Client: My target is the EIIA component of the ascorbate-specific PTS system from Bacillales: MFLSRLTKELVQFEEKIDSWEQAIELASNPLLENGSIKESYVKAMIENVKNFGPYIVLMPQVAMPHARPEDGVEKTGISLLVVKEKVLFETDKSANLFLVLAAEDATNHLTLLQEISDFLSIEENIETLLNATNYEEFLNNLRGK

The starting design is a 63-residue minibinder: NKKMKAFLAYLVKVDGKVFIFLFKSPPTPTVVRQDDFYIETIEAEDAEEAREIAEELAEEFLQ

Structure prediction before any mutation:
Amino acid sequence: MFLSRLTKELVQFEEKIDSWEQAIELASNPLLENGSIKESYVKAMIENVKNFGPYIVLMPQVAMPHARPEDGVEKTGISLLVVKEKVLFETDKSANLFLVLAAEDATNHLTLLQEISDFLSIEENIETLLNATNYEEFLNNLRGK
Amino acid sequence: NKKMKAFLAYLVKVDGKVFIFLFKSPPTPTVVRQDDFYIETIEAEDAEEAREIAEELAEEFLQ
Repeated sequence: MFLSRLTKELVQFEEKIDSWEQAIELASNPLLENGSIKESYVKAMIENVKNFGPYIVLMPQVAMPHARPEDGVEKTGISLLVVKEKVLFETDKSANLFLVLAAEDATNHLTLLQEISDFLSIEENIETLLNATNYEEFLNNLRGK
Repeated sequence: NKKMKAFLAYLVKVDGKVFIFLFKSPPTPTVVRQDDFYIETIEAEDAEEAREIAEELAEEFLQ
């Protein structure tokens, strides 16, 4: 289940981040620290947005930074960064939620994407994440989901 | 009046099969093709039409 993957160290809260590059870097740090991804994965995610545009913005307020497994994924995992002030991309897209997806292969990618898609299909779930300011609120607001 | 809405079609290929995910997205055009996933912004009246378009994209992605 999506929520069981997000332990305290994998969820971060900030008021403001200066750029989308910095948001991806900060969101990725817990996965770097626990060995799930290499620095090359963070660089690949940023390079992809520069090359392809902000394809990671799945819906209003929600970005899912990701790249290919061979770009530097060691272990399948996710992390979440919640930013109170929206972070602007170089187009008219923006995001408050940065949900980093790291999948070891295509099967794990599908599994994670299914869990994320199910969660995001309920608009109330998105609002619940946006209103959390710390991990305790994050857990309490999502109980019963 | 007929209004078009923007959807993000996210296609994932596993073992020669394509799985389709649809998200409501801002209209900024996006097209990305990688070995195992394909992402394209599509316009449709509703989710049913968006699904039909995404199924056509999935057929092309398999080729």

Where do they meet?

Consultant: The binder lays a four-stranded sheet across target helices and loops. The helical part of the site includes Phe52, His109, Leu110, Leu113, Gln114 and Ser117, while the loops supply Tyr55, Leu58, His66, Asp92 and Lys93, among others. Every structure and binding outcome here is a computational prediction, with no assay behind it. Each candidate edits the best binder so far, which we call the baseline.

Client: The first candidate changes Leu8 to Asn and Phe19 to Met. These sit on the first and second strands, against target Leu58 and Leu110 respectively. Is it a stronger or a weaker binder?

Consultant: A weaker one, by prediction. Asn8 hydrogen-bonds to the Leu58 backbone and Met19 still meets Leu110, but binder Tyr10 loses target Met64 and His109. Poorer hydrophobic coverage may be the cost, though neither edit can be singled out.

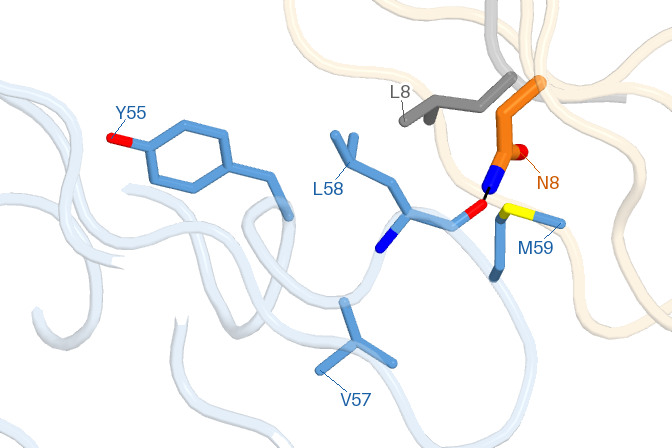
Leu8 to Asn, with the old side chain gray, the new one orange, and target Tyr55, Val57, Leu58 and Met59 blue. The close-ups each come from a single predicted structure, whose polar contacts are dashed; the description keeps to bonds found in a majority of the models.

Client: On the first strand, Tyr10 touches target Leu58, Met64 and Leu113 and hydrogen-bonds to His66 and His109. Is Tyr10 to Pro bad news?

Consultant: Yes, predicted binding suffers. Pro10 keeps only Leu113, and the binder shifts position. Proline lacks both the ring's reach and the hydroxyl, and probably disturbs the strand too.

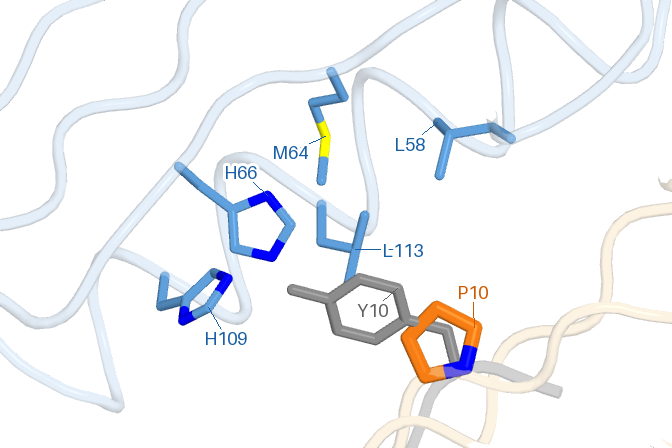
Tyr10 to Pro, with target Leu58, Met64, His66, His109 and Leu113.

Client: Take Phe19 to Met with Ser25 to Ile. Phe19 rests on target Leu110, while Ser25, in a loop, grazes Val57, Leu58 and Lys93. Does this outperform the baseline?

Consultant: No, it is predicted to fall far short. Met19 retains Leu110 and Ile25 settles against Leu58, while binder Pro26 loses target Lys93. A branched side chain may strain the loop, or the missing aromatic ring may matter.

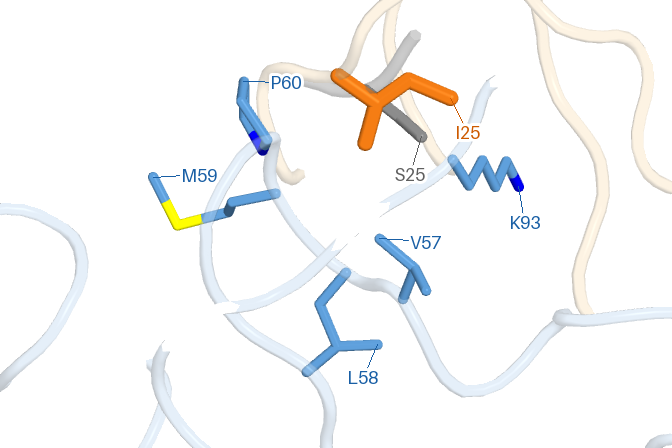
Ser25 to Ile, with target Val57, Leu58, Met59, Pro60 and Lys93.

Client: Ile39, on the fourth strand, leans on target Tyr55. Does Ile39 to His help or hurt?

Consultant: It hurts modelled binding. His39 still meets Tyr55, but binder Tyr10 fits less closely against target His109. The more polar imidazole may be a poorer partner for Tyr55.

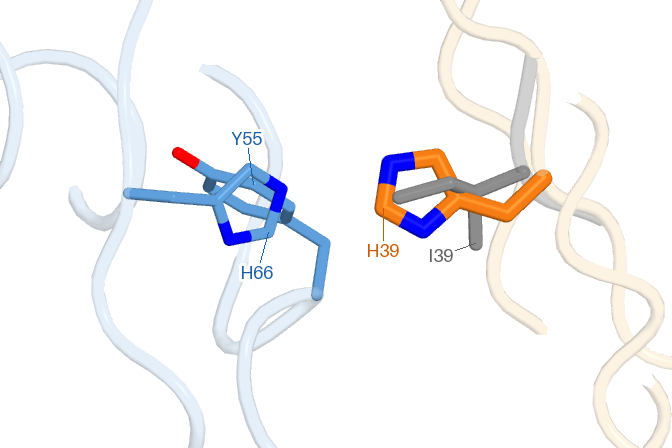
Ile39 to His, beside target Tyr55 and His66.

Client: Lys24, on the second strand, only brushes target Leu58, Met59 and Pro60. Is Lys24 to Asp stronger or weaker than the baseline?

Consultant: Neither; predicted binding is about equal, so Lys24 stays. Asp24 is just as peripheral, which may explain why reversing the charge matters so little.

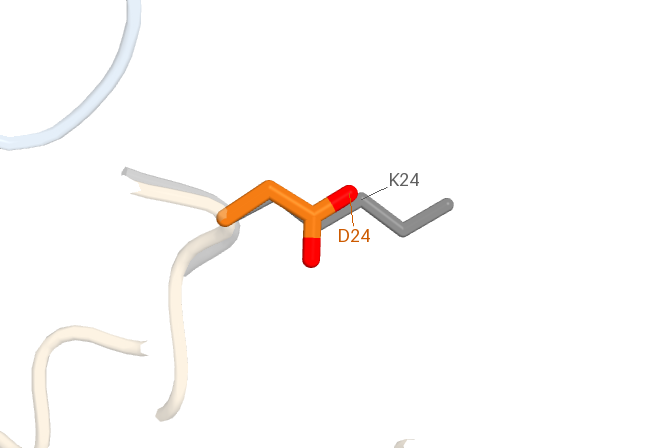
Lys24 to Asp, with no target residue near enough to draw.

Client: Back at the contact with target Tyr55, does Ile39 to Asn spell trouble?

Consultant: Yes, computed binding drops sharply. Asn39 makes no lasting contact and the binder shifts. Its Tyr10 moves onto Tyr55, losing target Met64 and the hydrogen bond to His109, and its Leu8 leaves target Leu58. This suggests that hydrophobic packing at position 39 helps hold the sheet in place.

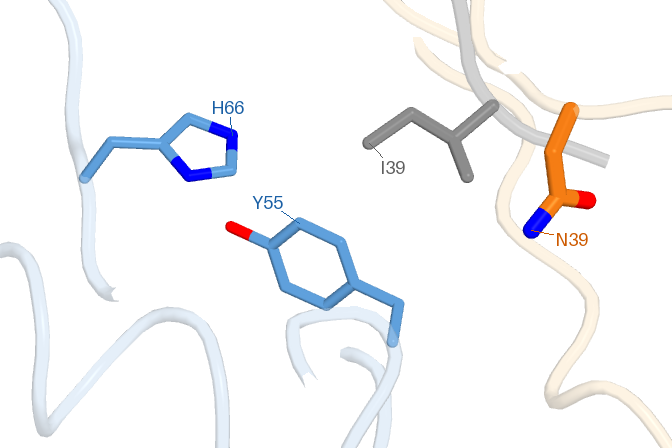
Ile39 to Asn, beside target Tyr55 and His66.

Client: Phe21, on the second strand, lies against target Leu110, Leu113, Gln114 and Ser117. Is it fair to say Phe21 to Tyr beats the baseline?

Consultant: Yes, it is predicted to bind better and becomes the baseline. Tyr21 keeps all but Ser117 and hydrogen-bonds to the Leu110 backbone, so the hydroxyl plausibly adds an anchor. Elsewhere, binder Phe23 gains target Leu120 and binder Asp36 forms a salt bridge with target Arg68, although binder Tyr10 loses some packing.

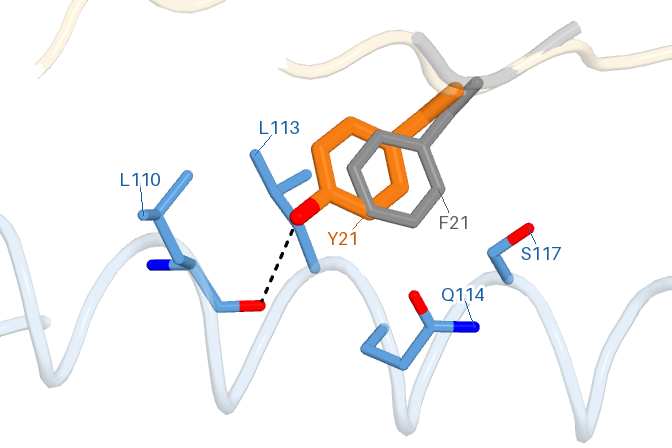
Phe21 to Tyr, with target Leu110, Leu113, Gln114 and Ser117.

Client: The loop residue Thr28 hydrogen-bonds to target Asp92 and touches Lys93. Does Thr28 to His help or hurt?

Consultant: It hurts, in the prediction. His28 keeps Lys93 but loses Asp92, probably because the larger ring cannot put a donor where threonine's hydroxyl sits.

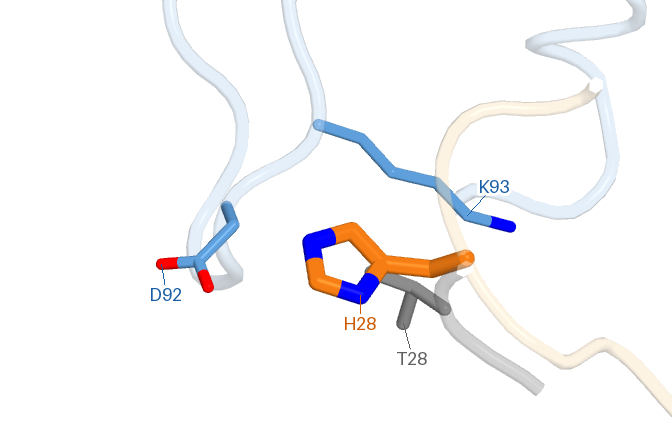
Thr28 to His, beside target Asp92 and Lys93.

Client: Now Val12 to Ala with Phe19 to Leu. Both original strand residues touch target Leu110, and Val12 also meets target His109. Stronger or weaker?

Consultant: Much weaker, as modelled. Ala12 hardly reaches Leu110, Leu19 still contacts it, and binder Tyr10 loses its packing against target His66. Shrinking both side chains likely leaves Leu110 poorly covered, though their separate shares are unknown.

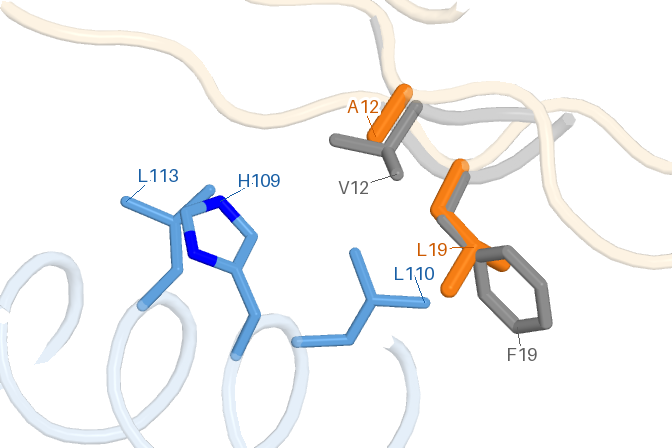
Val12 to Ala and Phe19 to Leu, with target His109, Leu110 and Leu113.

Client: In this baseline, Ser25 skims target Leu58, Met59 and Pro60. Is Ser25 to Leu bad for binding?

Consultant: Yes, it is expected to weaken it. Leu25 only grazes Pro60, and its neighbours trade contacts. Binder Pro27 gains target Val57, Met59 and Lys93, while binder Pro26 loses Met59 and binder Thr28 loses Lys93. The extra bulk seems to rearrange the loop without finding a pocket.

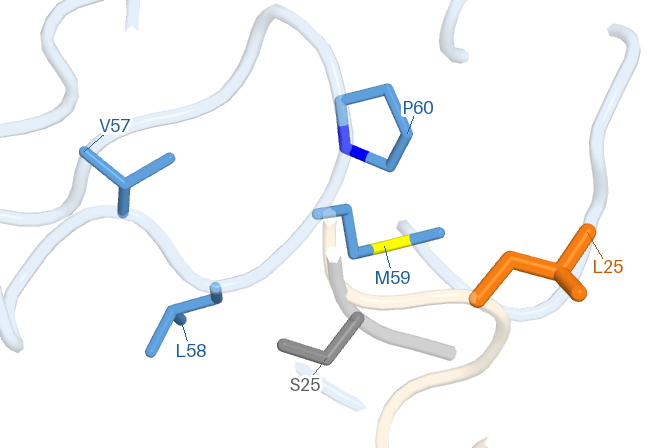
Ser25 to Leu, with target Val57, Leu58, Met59 and Pro60.

Client: Tyr10 now lies against target His66 and Leu113, with a hydrogen bond to His66. Does Tyr10 to Met outperform the baseline?

Consultant: No, it is predicted to underperform. Met10 retains only Leu113, just as proline does. Since methionine sits comfortably in strands, losing the aromatic ring and its hydroxyl is the likely problem shared by both edits.

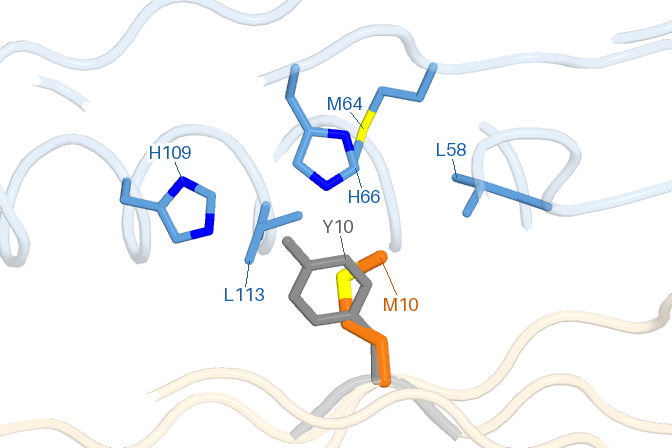
Tyr10 to Met, with target Leu58, Met64, His66, His109 and Leu113.

Client: What about Ser25 to Gly, at that glancing contact with target Leu58, Met59 and Pro60? Help or harm?

Consultant: It helps predicted binding, and Gly25 joins Tyr21 in the baseline. Glycine only brushes Met59 and Pro60, but the backbone of binder Leu22 gains a hydrogen bond to target Ser117. A smaller, more flexible residue may let the adjoining strand settle, which fits the poorer showing of the bulkier candidates.

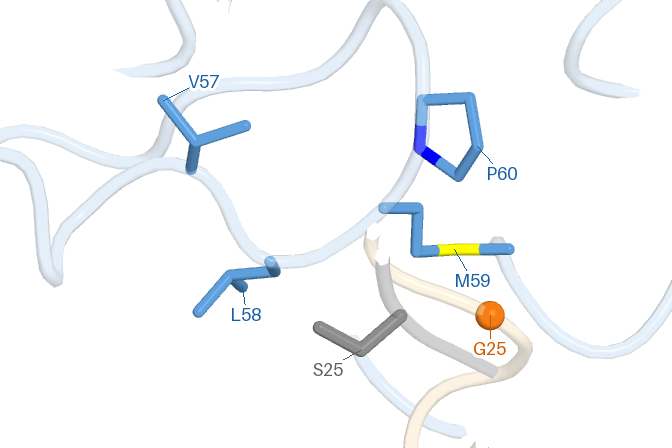
Ser25 to Gly, with target Val57, Leu58, Met59 and Pro60.

Client: In the same loop, consider Pro26 to Arg with Pro27 to Ser. Pro26 lightly touches target Val57 through Pro60, and Pro27 grazes target Pro60 and Asp92. Is that a stronger binder or a weaker one?

Consultant: Neither; the prediction is about level, and the prolines stay. Arg26 just reaches Pro60 and Ser27 has no stable partner. These side chains appear to contribute little in this baseline.

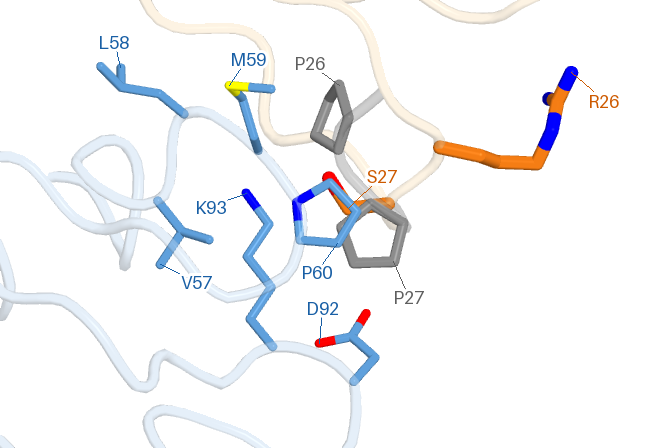
Pro26 to Arg and Pro27 to Ser, with target Val57 through Pro60, Asp92 and Lys93.

Client: Phe23, on the second strand, contacts target Leu58, Met59, Ser117 and Leu120, while binder Ile39 meets target Tyr55. Frankly, is Phe23 to His with Ile39 to Ala bad news?

Consultant: Yes, predicted binding suffers badly. No reliable arrangement of the complex emerges, so the new contacts cannot be described. Weakening two separate hydrophobic patches is a plausible cause, but the blame cannot be divided.

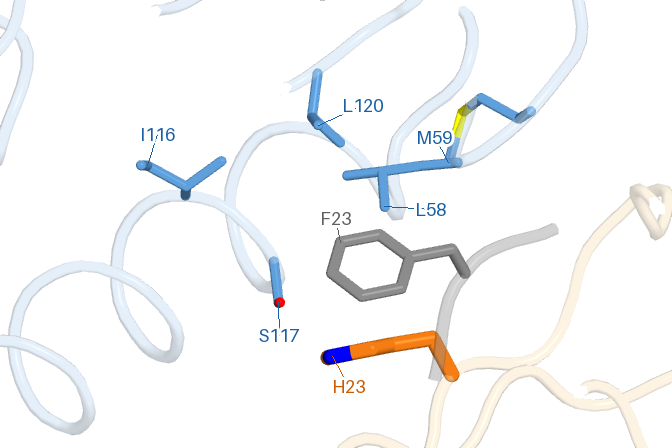
Phe23 to His, with target Leu58, Met59, Ile116, Ser117 and Leu120.

Client: Ala47, in the binder's helix, has no consistent contact with the target. Would you say Ala47 to Arg beats the baseline?

Consultant: No, computed binding is on par, so the baseline stands. Arg47 grazes target Ser117 and Ser121, probably too lightly to matter. Binder Pro26 and the Pro29 backbone pick up target Lys93, without evident benefit.

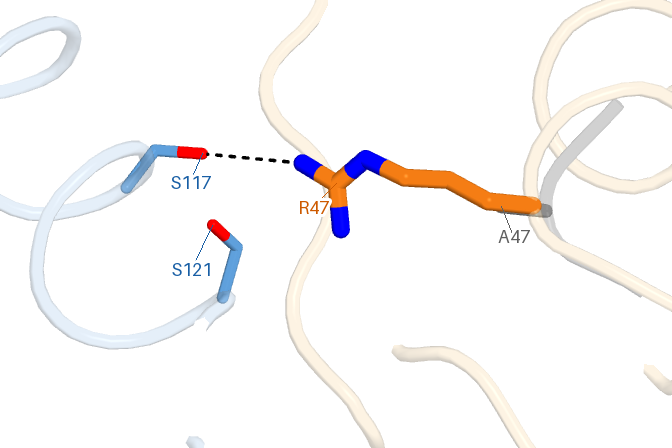
Ala47 to Arg, near target Ser117 and Ser121.

Client: Tyr21 sits against target Leu110, Leu113 and Gln114 and hydrogen-bonds to the Leu110 backbone. Does reverting Tyr21 to Phe help or hurt?

Consultant: Neither, by prediction, and Tyr21 is kept. Phe21 preserves the packing without the hydrogen bond, while binder Pro26 and Pro29 again gain target Lys93. The ring seems to do most of the work, and the hydroxyl's earlier advantage may depend on the surrounding sequence.

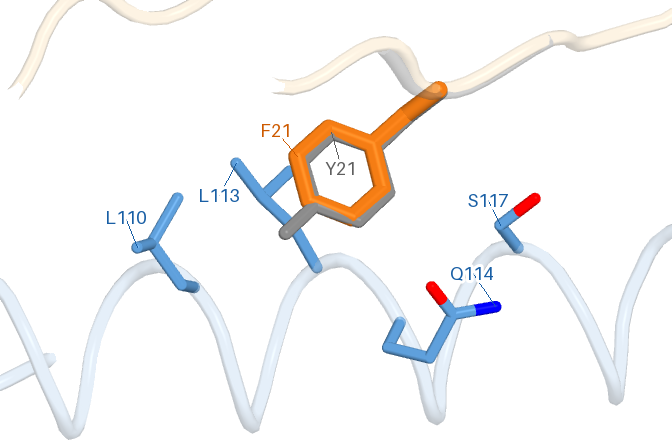
Tyr21 to Phe, with target Leu110, Leu113, Gln114 and Ser117.

Client: Suppose Ile39 to Phe comes with Ala47 to Arg. Ile39 rests on target Tyr55, and Ala47 has no regular partner. Stronger or weaker?

Consultant: Stronger, as modelled, and both edits enter the baseline. Phe39 spans target Tyr55 and His66, while Arg47 only brushes Ser117. Binder Tyr10 regains target Met64 and its hydrogen bond to His109, though binder Leu22 loses its bond to Ser117. Since Arg47 alone changes little, Phe39 probably brings the gain by filling more space with a nonpolar ring.

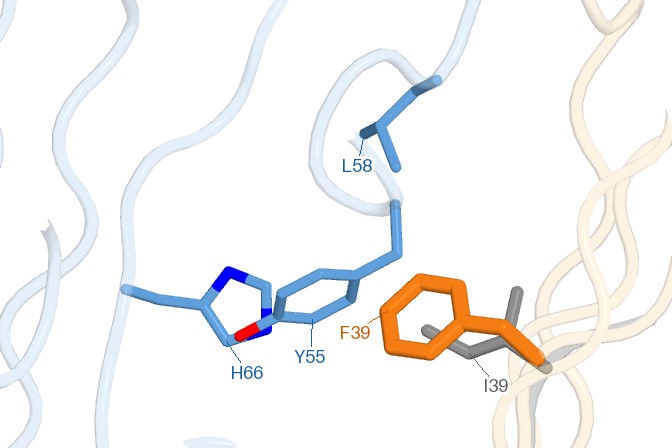
Ile39 to Phe, with target Tyr55, Leu58 and His66.

Client: Tyr21 still has its backbone hydrogen bond and its place against target Leu110, Leu113 and Gln114. Is Tyr21 to Lys bad news?

Consultant: Yes, expected binding falls steeply. Lys21 touches Leu113, Gln114 and Ser117 but loses Leu110 entirely. Binder Gln34 also leaves target Phe52, and binder Asp36 loses its salt bridge to target Arg68. A flexible, charged chain is probably a poor substitute for a ring over these leucines.

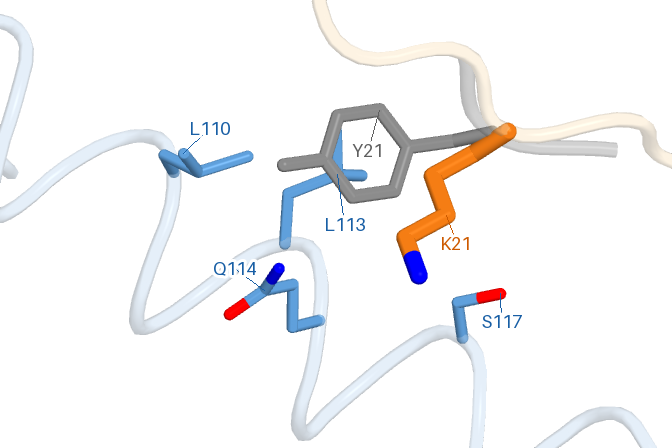
Tyr21 to Lys, with target Leu110, Leu113, Gln114 and Ser117.

Client: Which design comes out best overall?

Consultant: The one carrying Phe21 to Tyr, Ser25 to Gly, Ile39 to Phe and Ala47 to Arg. It is predicted to bind far better than the start, with a confidently modelled interface. Its sequence is: NKKMKAFLAYLVKVDGKVFIYLFKGPPTPTVVRQDDFYFETIEAEDREEAREIAEELAEEFLQ

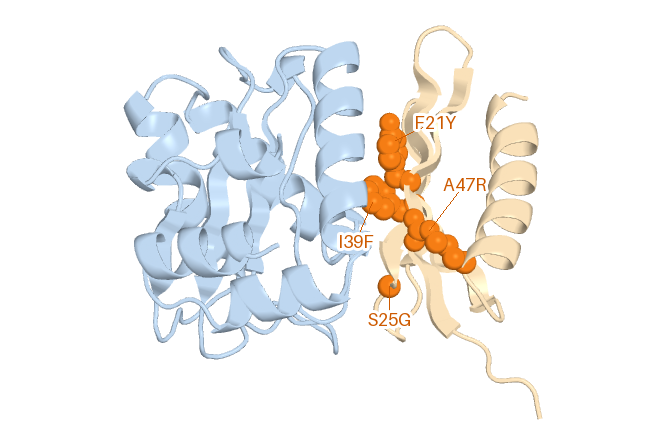
The whole final complex, with the target pale blue, the binder pale orange, and side chains that differ from the start as orange spheres.

Client: So what does this target want from a binder?

Consultant: The predictions favor a sheet with a hydrophobic, largely aromatic face. Binder position 10 prefers tyrosine, which reaches target Met64 and Leu113 and hydrogen-bonds to His66 and His109. Position 21 wants a ring over target Leu110 and Leu113, with tyrosine matching or beating phenylalanine. Position 39 does best with phenylalanine against target Tyr55 and His66.

Around that core, they favor glycine at binder position 25 and threonine over histidine at 28. They also support keeping binder Leu8 and Phe23 on target Leu58, and binder Val12 and Phe19 on target Leu110, though that evidence comes only from paired edits. Binder positions 24, 26, 27 and 47 tolerate the replacements tried.

The things to avoid, by these predictions, are polar or charged residues in place of the packing at 21 and 39, loss of the tyrosine at 10, bulk at 25, and thinner coverage of target Leu110.